Student: The target is a bacterial DUF3303 domain-containing protein.

Target sequence: MKYVVTWRERPTGSAAEYEAAQKRVLDVFSDWQMPESLTFHQFVVRLGEFGGYAVIDTDEPADLQYLTTVFAAFTFTVEPVMDVVDAVAAEMRGIQYRDAR

Starting nanobody: QVQLVESGGGSVQAGGSLRLSCAASGTTRSINVMGWFRQAPGKEREGVAALRRDNGNTYYADSVKGRFTVSLDNAKNTVYLQMNSLKPEDTALYYCAATRSFTLDPLNPEKYTYWGQGTQVTVSA

Tutor: Every structure and binding effect here is computed, not measured.

Student: With each chain numbered sequentially, binder S30 in CDR1 hydrogen-bonds to the backbone of target P35 and E36. What does S30→F do?

Tutor: The mutant ranks far worse than the start, which remains the running best. It has no reliable pose, but phenylalanine lacks the hydroxyl and probably crowds this target loop.

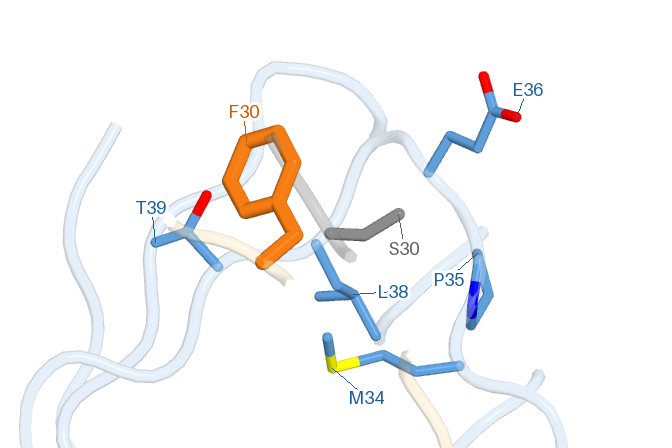
S30→F near target M34, P35 and E36, with the old side chain gray, the new one orange and target residues blue. Each close-up shows one of several predicted models, with close polar atoms joined by dashes; only those that persist from model to model count as bonds in the text.

Student: And T27→F + R29→E? In CDR1, T27 hydrogen-bonds to target E36, while R29 forms salt bridges with target D57 and D59.

Tutor: Predicted affinity is far lower, with no trustworthy pose. Glutamate may repel the two aspartates, though the mutations' effects can't be separated.

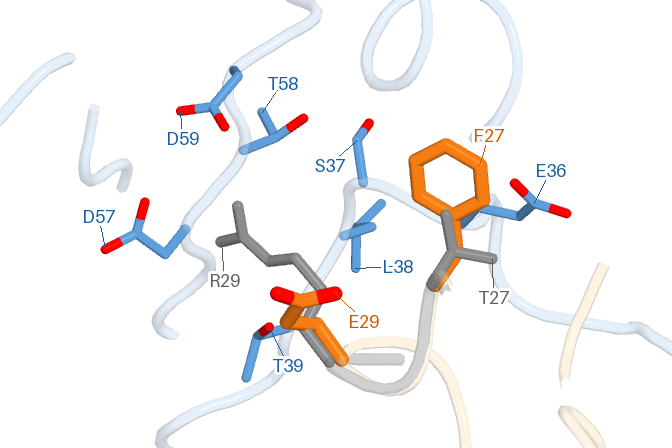
T27→F + R29→E laid onto the earlier pose, near target E36, D57 and D59.

Student: What about R29→L alone? The arginine also hydrogen-bonds to target T39 and the backbone of S37 and D57.

Tutor: It ranks far worse and can't be placed confidently. Leucine is uncharged, which suggests that losing arginine's polar network is costly even without repulsion.

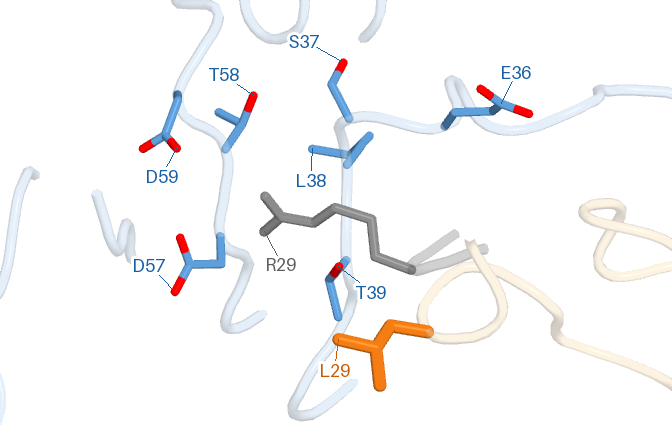
R29→L near target S37, T39, D57 and D59.

Student: T27→Y + T99→S changes two threonines, hydrogen-bonded to target E36 and Q33 respectively. How does it fare?

Tutor: It ranks far worse, and its contacts are uncertain. Tyrosine may be too long for threonine's bond, but the lost methyl in CDR3 could also matter.

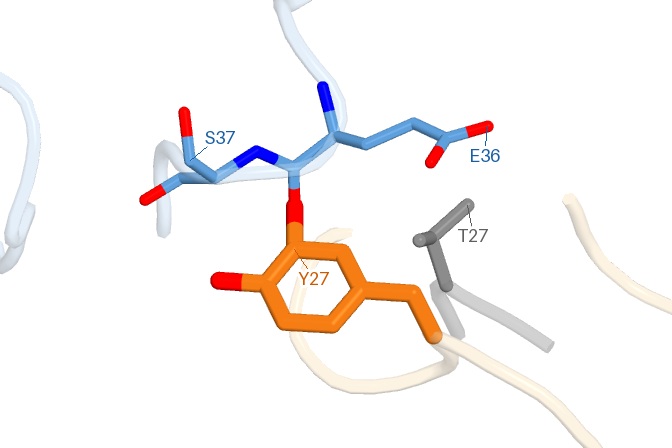
T27→Y beside target E36 and S37.

Student: How about S30→D + F102→M? S30 meets the target loop at E36, and CDR3's F102 nestles against target F29, M34, F40 and F43.

Tutor: Predicted affinity is much lower, and no dependable pose emerges. Aspartate might repel target E36, while methionine might fill the hydrophobic patch less well.

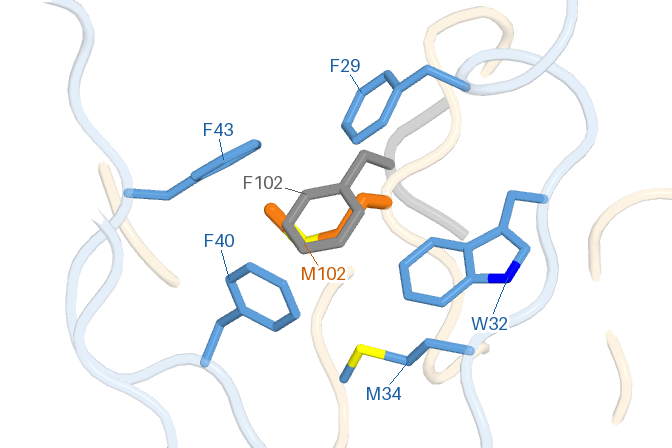
F102→M among target F29, M34, F40 and F43.

Student: And S30→R + F102→W, at that same loop and patch?

Tutor: This ranks far worse too, with its placement unresolved. Both side chains grow, so crowding at either site is plausible.

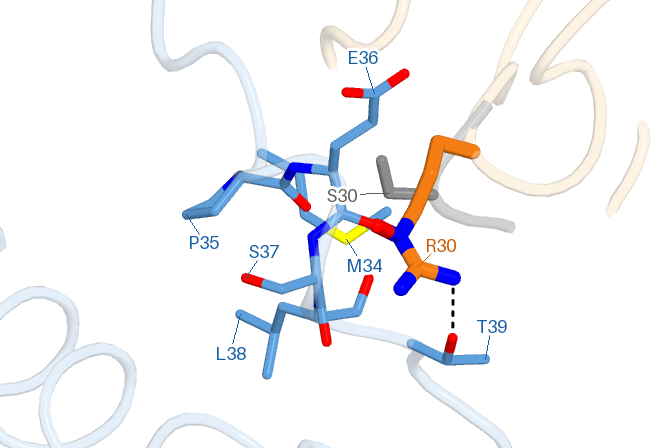
S30→R near target P35, E36 and S37.

Student: What if F102→S alone replaces the ring lying on that patch?

Tutor: Predicted affinity is far lower. The pose is uncertain, but a small polar serine presumably leaves the target's nonpolar side chains uncovered.

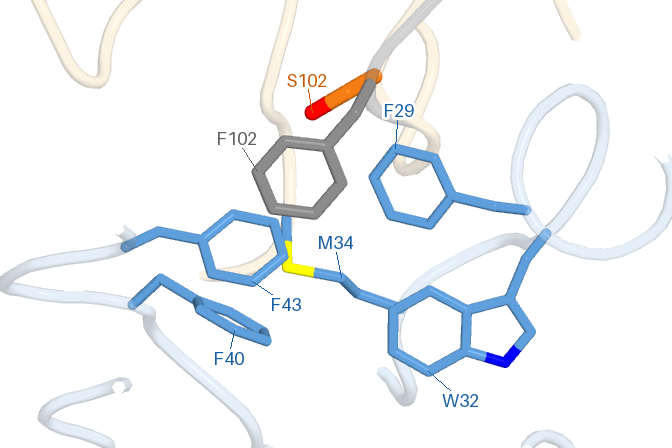
F102→S laid onto the earlier pose, near target F29, M34, F40 and F43.

Student: CDR3's T113 hydrogen-bonds to target Q33. What happens with T113→S?

Tutor: The mutant ranks worse and lacks a reliable pose. Serine keeps a hydroxyl, so threonine's methyl may help orient that group.

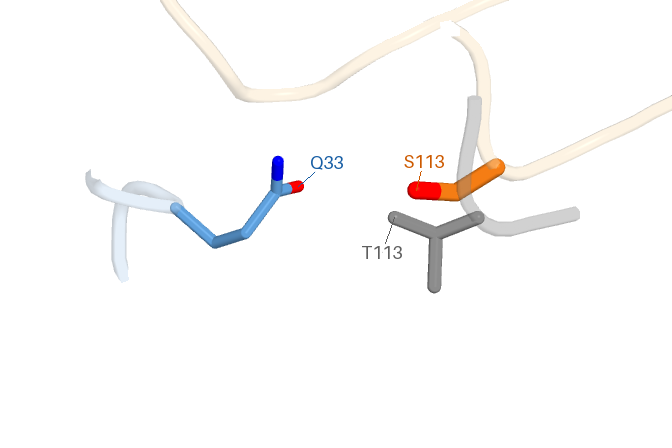
T113→S beside target Q33.

Student: And S30→F + T113→Q, changing the residues bonded to the target's P35–E36 backbone and Q33?

Tutor: It ranks far worse, with no clear placement. S30→F does similar damage alone, so this says little about glutamine.

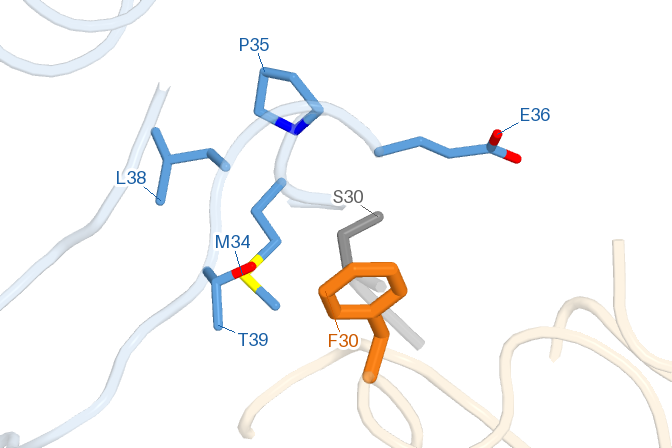
S30→F near target M34, P35 and E36.

Student: T27→Y + T113→Y replaces the threonines bonded to target E36 and Q33. What follows?

Tutor: Much lower predicted affinity, and no trustworthy contacts. Large rings may fit poorly at these short polar contacts, though neither mutation is isolated.

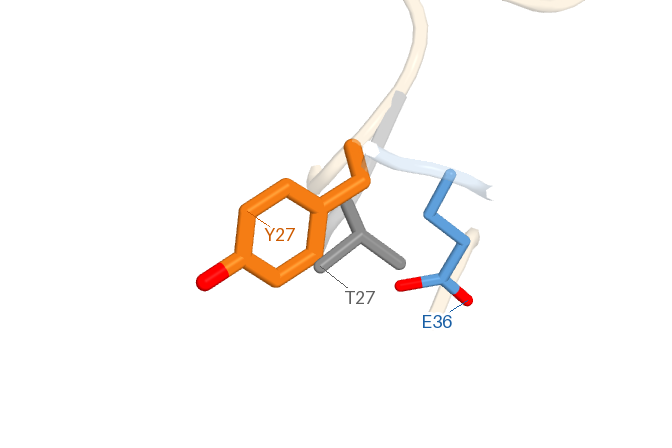
T27→Y beside target E36.

Student: CDR3's P106 has no consistent contact with the target. What does P106→L do?

Tutor: It ranks worse, so the start is still the running best. The pose is uncertain and contacts don't explain the result; perhaps proline's rigidity shapes CDR3.

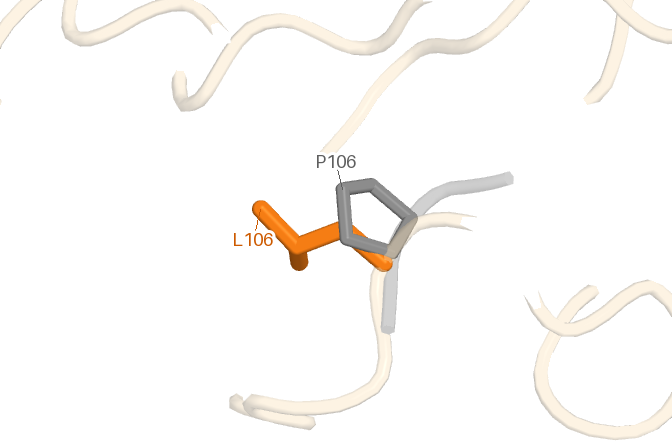
P106→L, with no target residue close enough to draw.

Student: What about N32→S + S101→G? Binder N32 in CDR1 rests against target M34, and S101 in CDR3 grazes target W32 and Q33.

Tutor: This ranks better and becomes the running best, so both mutations carry forward. Binder S32 only brushes M34, and G101 keeps the same faint contacts. Binder R100 loses its salt bridge to target E36 but gains a hydrogen bond to M34's backbone, while binder Y114 gains one to E36. The smaller residues may let the loops settle differently, but neither earns the credit alone.

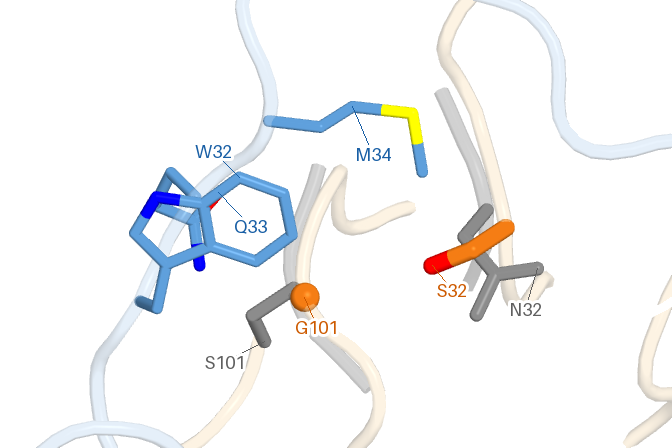
N32→S + S101→G near target W32, Q33 and M34.

Student: CDR2's D54 only skims the target strand from F40 to F43. How does D54→Y fare?

Tutor: Predicted affinity is far higher, making this the running best. Y54 lies against target F40 and F43. An aromatic ring probably suits them better than a carboxylate, which is costly to bury, and extends the hydrophobic contact made by binder F102.

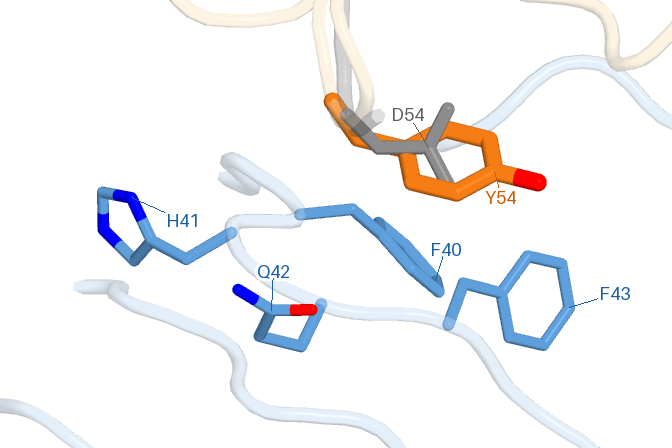
D54→Y beside target F40, H41, Q42 and F43.

Student: Binder S30 now rests against target M34 and E36. What does S30→R do here?

Tutor: It ranks far worse than the running best and has no dependable pose. Opposite charge to E36 apparently isn't enough; size best explains the phenylalanine, aspartate and arginine results together.

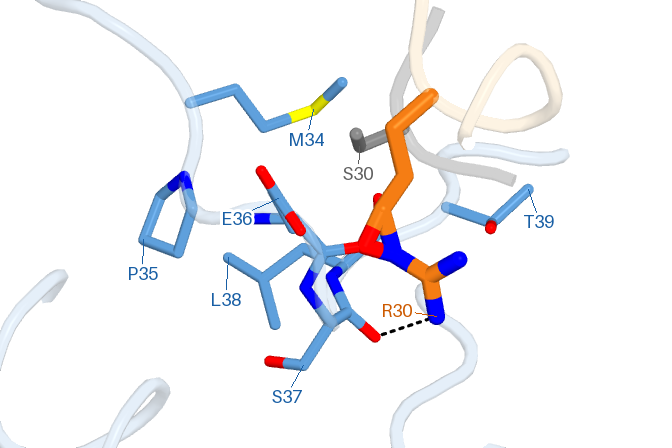
S30→R near target M34, P35 and E36.

Student: And Y54→F, at the tyrosine contacting target F40 and F43?

Tutor: Predicted affinity is lower, so tyrosine stays. F54 keeps its packing with F43 but loses that with F40, suggesting the hydroxyl adds reach or positions the ring.

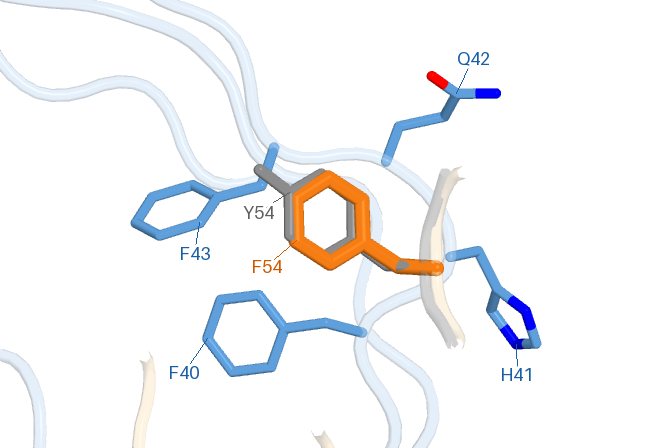
Y54→F beside target F40 and F43.

Student: Binder F102 now contacts target W32 as well as F29, M34, F40 and F43. What about F102→M alone?

Tutor: That ranks worse. Methionine keeps all those partners except W32. Elsewhere, binder S30 gains a hydrogen bond to target E36's backbone, and binder R29 loses one to D57's. A flexible chain probably fills this aromatic patch less well than a flat ring.

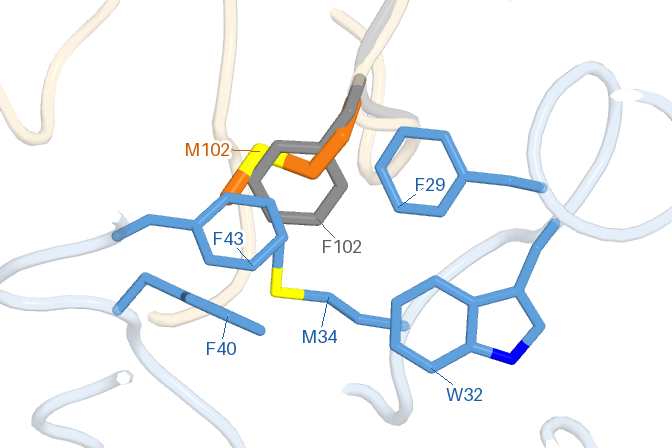
F102→M among target F29, W32, M34, F40 and F43.

Student: How does R29→H + R100→L do? R29 pairs with the target's aspartates, while CDR3's R100 lies along target Q33 and E36 and bonds to M34's backbone.

Tutor: Predicted affinity is far lower, with no reliable pose. Histidine is shorter and mostly neutral, and leucine's side chain can't hydrogen-bond, so either could contribute.

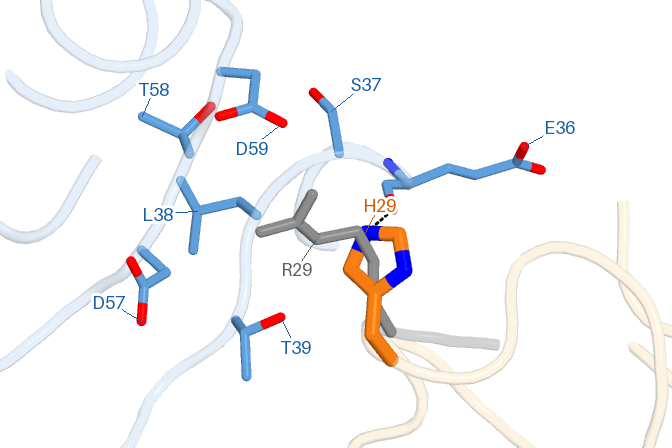
R29→H near target S37, T39, D57 and D59.

Student: And S32→T + T113→R? In the running best, these binder residues only brush target M34 and Q33 respectively.

Tutor: The mutant ranks worse. Yet T32 sits against M34, R113 sits against Q33, and binder R100 regains its salt bridge to target E36. The contacts don't explain the drop.

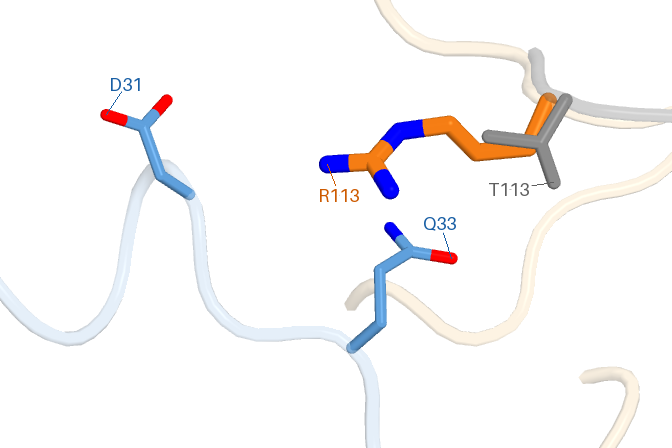
T113→R near target D31 and Q33.

Student: What about R100→K + G101→N? R100 contacts target Q33, M34 and E36, and G101 lightly touches target W32 and Q33.

Tutor: It ranks far worse. K100 keeps the backbone pairing with M34 and forms a salt bridge to E36, but loses arginine's side-chain bond to M34 and the backbone bond to Q33. N101 bonds to the backbone of target S30 and W32, while binder T99 loses its bond to Q33. Together, the mutations may shift CDR3 unfavorably.

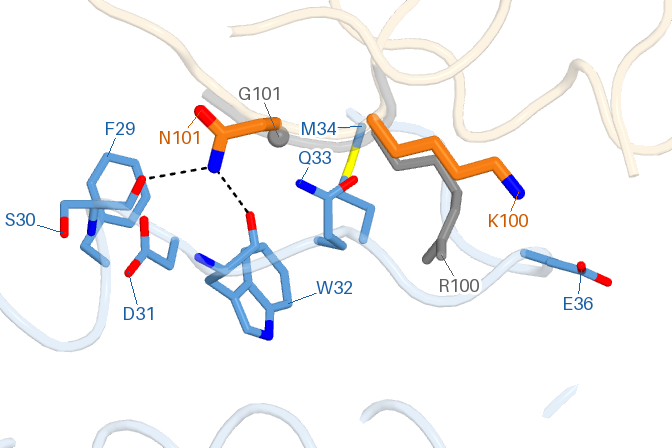
R100→K + G101→N near target S30, W32, Q33, M34 and E36.

Student: Which design is best overall?

Tutor: The one carrying N32→S + D54→Y + S101→G. It ranks far better than the start, and its interface is predicted with moderate confidence.

Final sequence: QVQLVESGGGSVQAGGSLRLSCAASGTTRSISVMGWFRQAPGKEREGVAALRRYNGNTYYADSVKGRFTVSLDNAKNTVYLQMNSLKPEDTALYYCAATRGFTLDPLNPEKYTYWGQGTQVTVSA

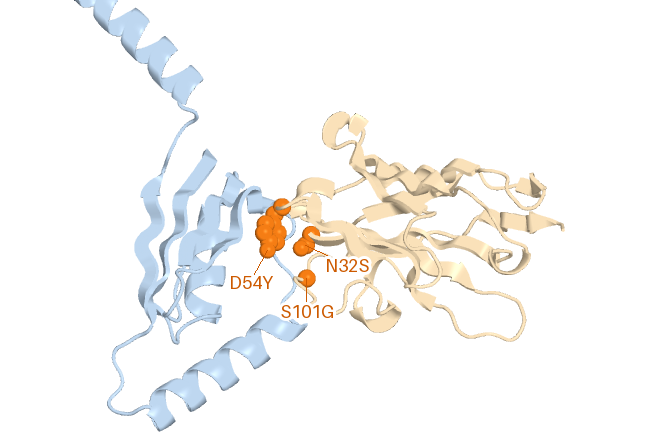
The final complex, target pale blue and binder pale orange, with side chains that differ from the start as orange spheres.

Student: So what does this target want from a binder?

Tutor: The predictions favor aromatic rings on its hydrophobic patch: phenylalanine at binder position 102, against target F29, W32, M34, F40 and F43, and tyrosine at 54, against F40 and F43. They also favor arginine at binder position 29, reaching target T39, D57 and D59.

Along the target loop from Q33 to E36, they favor a small serine at binder position 30. Binder T27, T99 and R100 supply hydrogen bonds there, though none is mutated alone, and the small S32 and G101 are supported only as a pair.

They disfavor bulk at binder position 30, a leucine at 29, losing the ring at 102 or the hydroxyl at 54, and replacing P106 or T113. Extra contacts alone don't guarantee higher predicted affinity.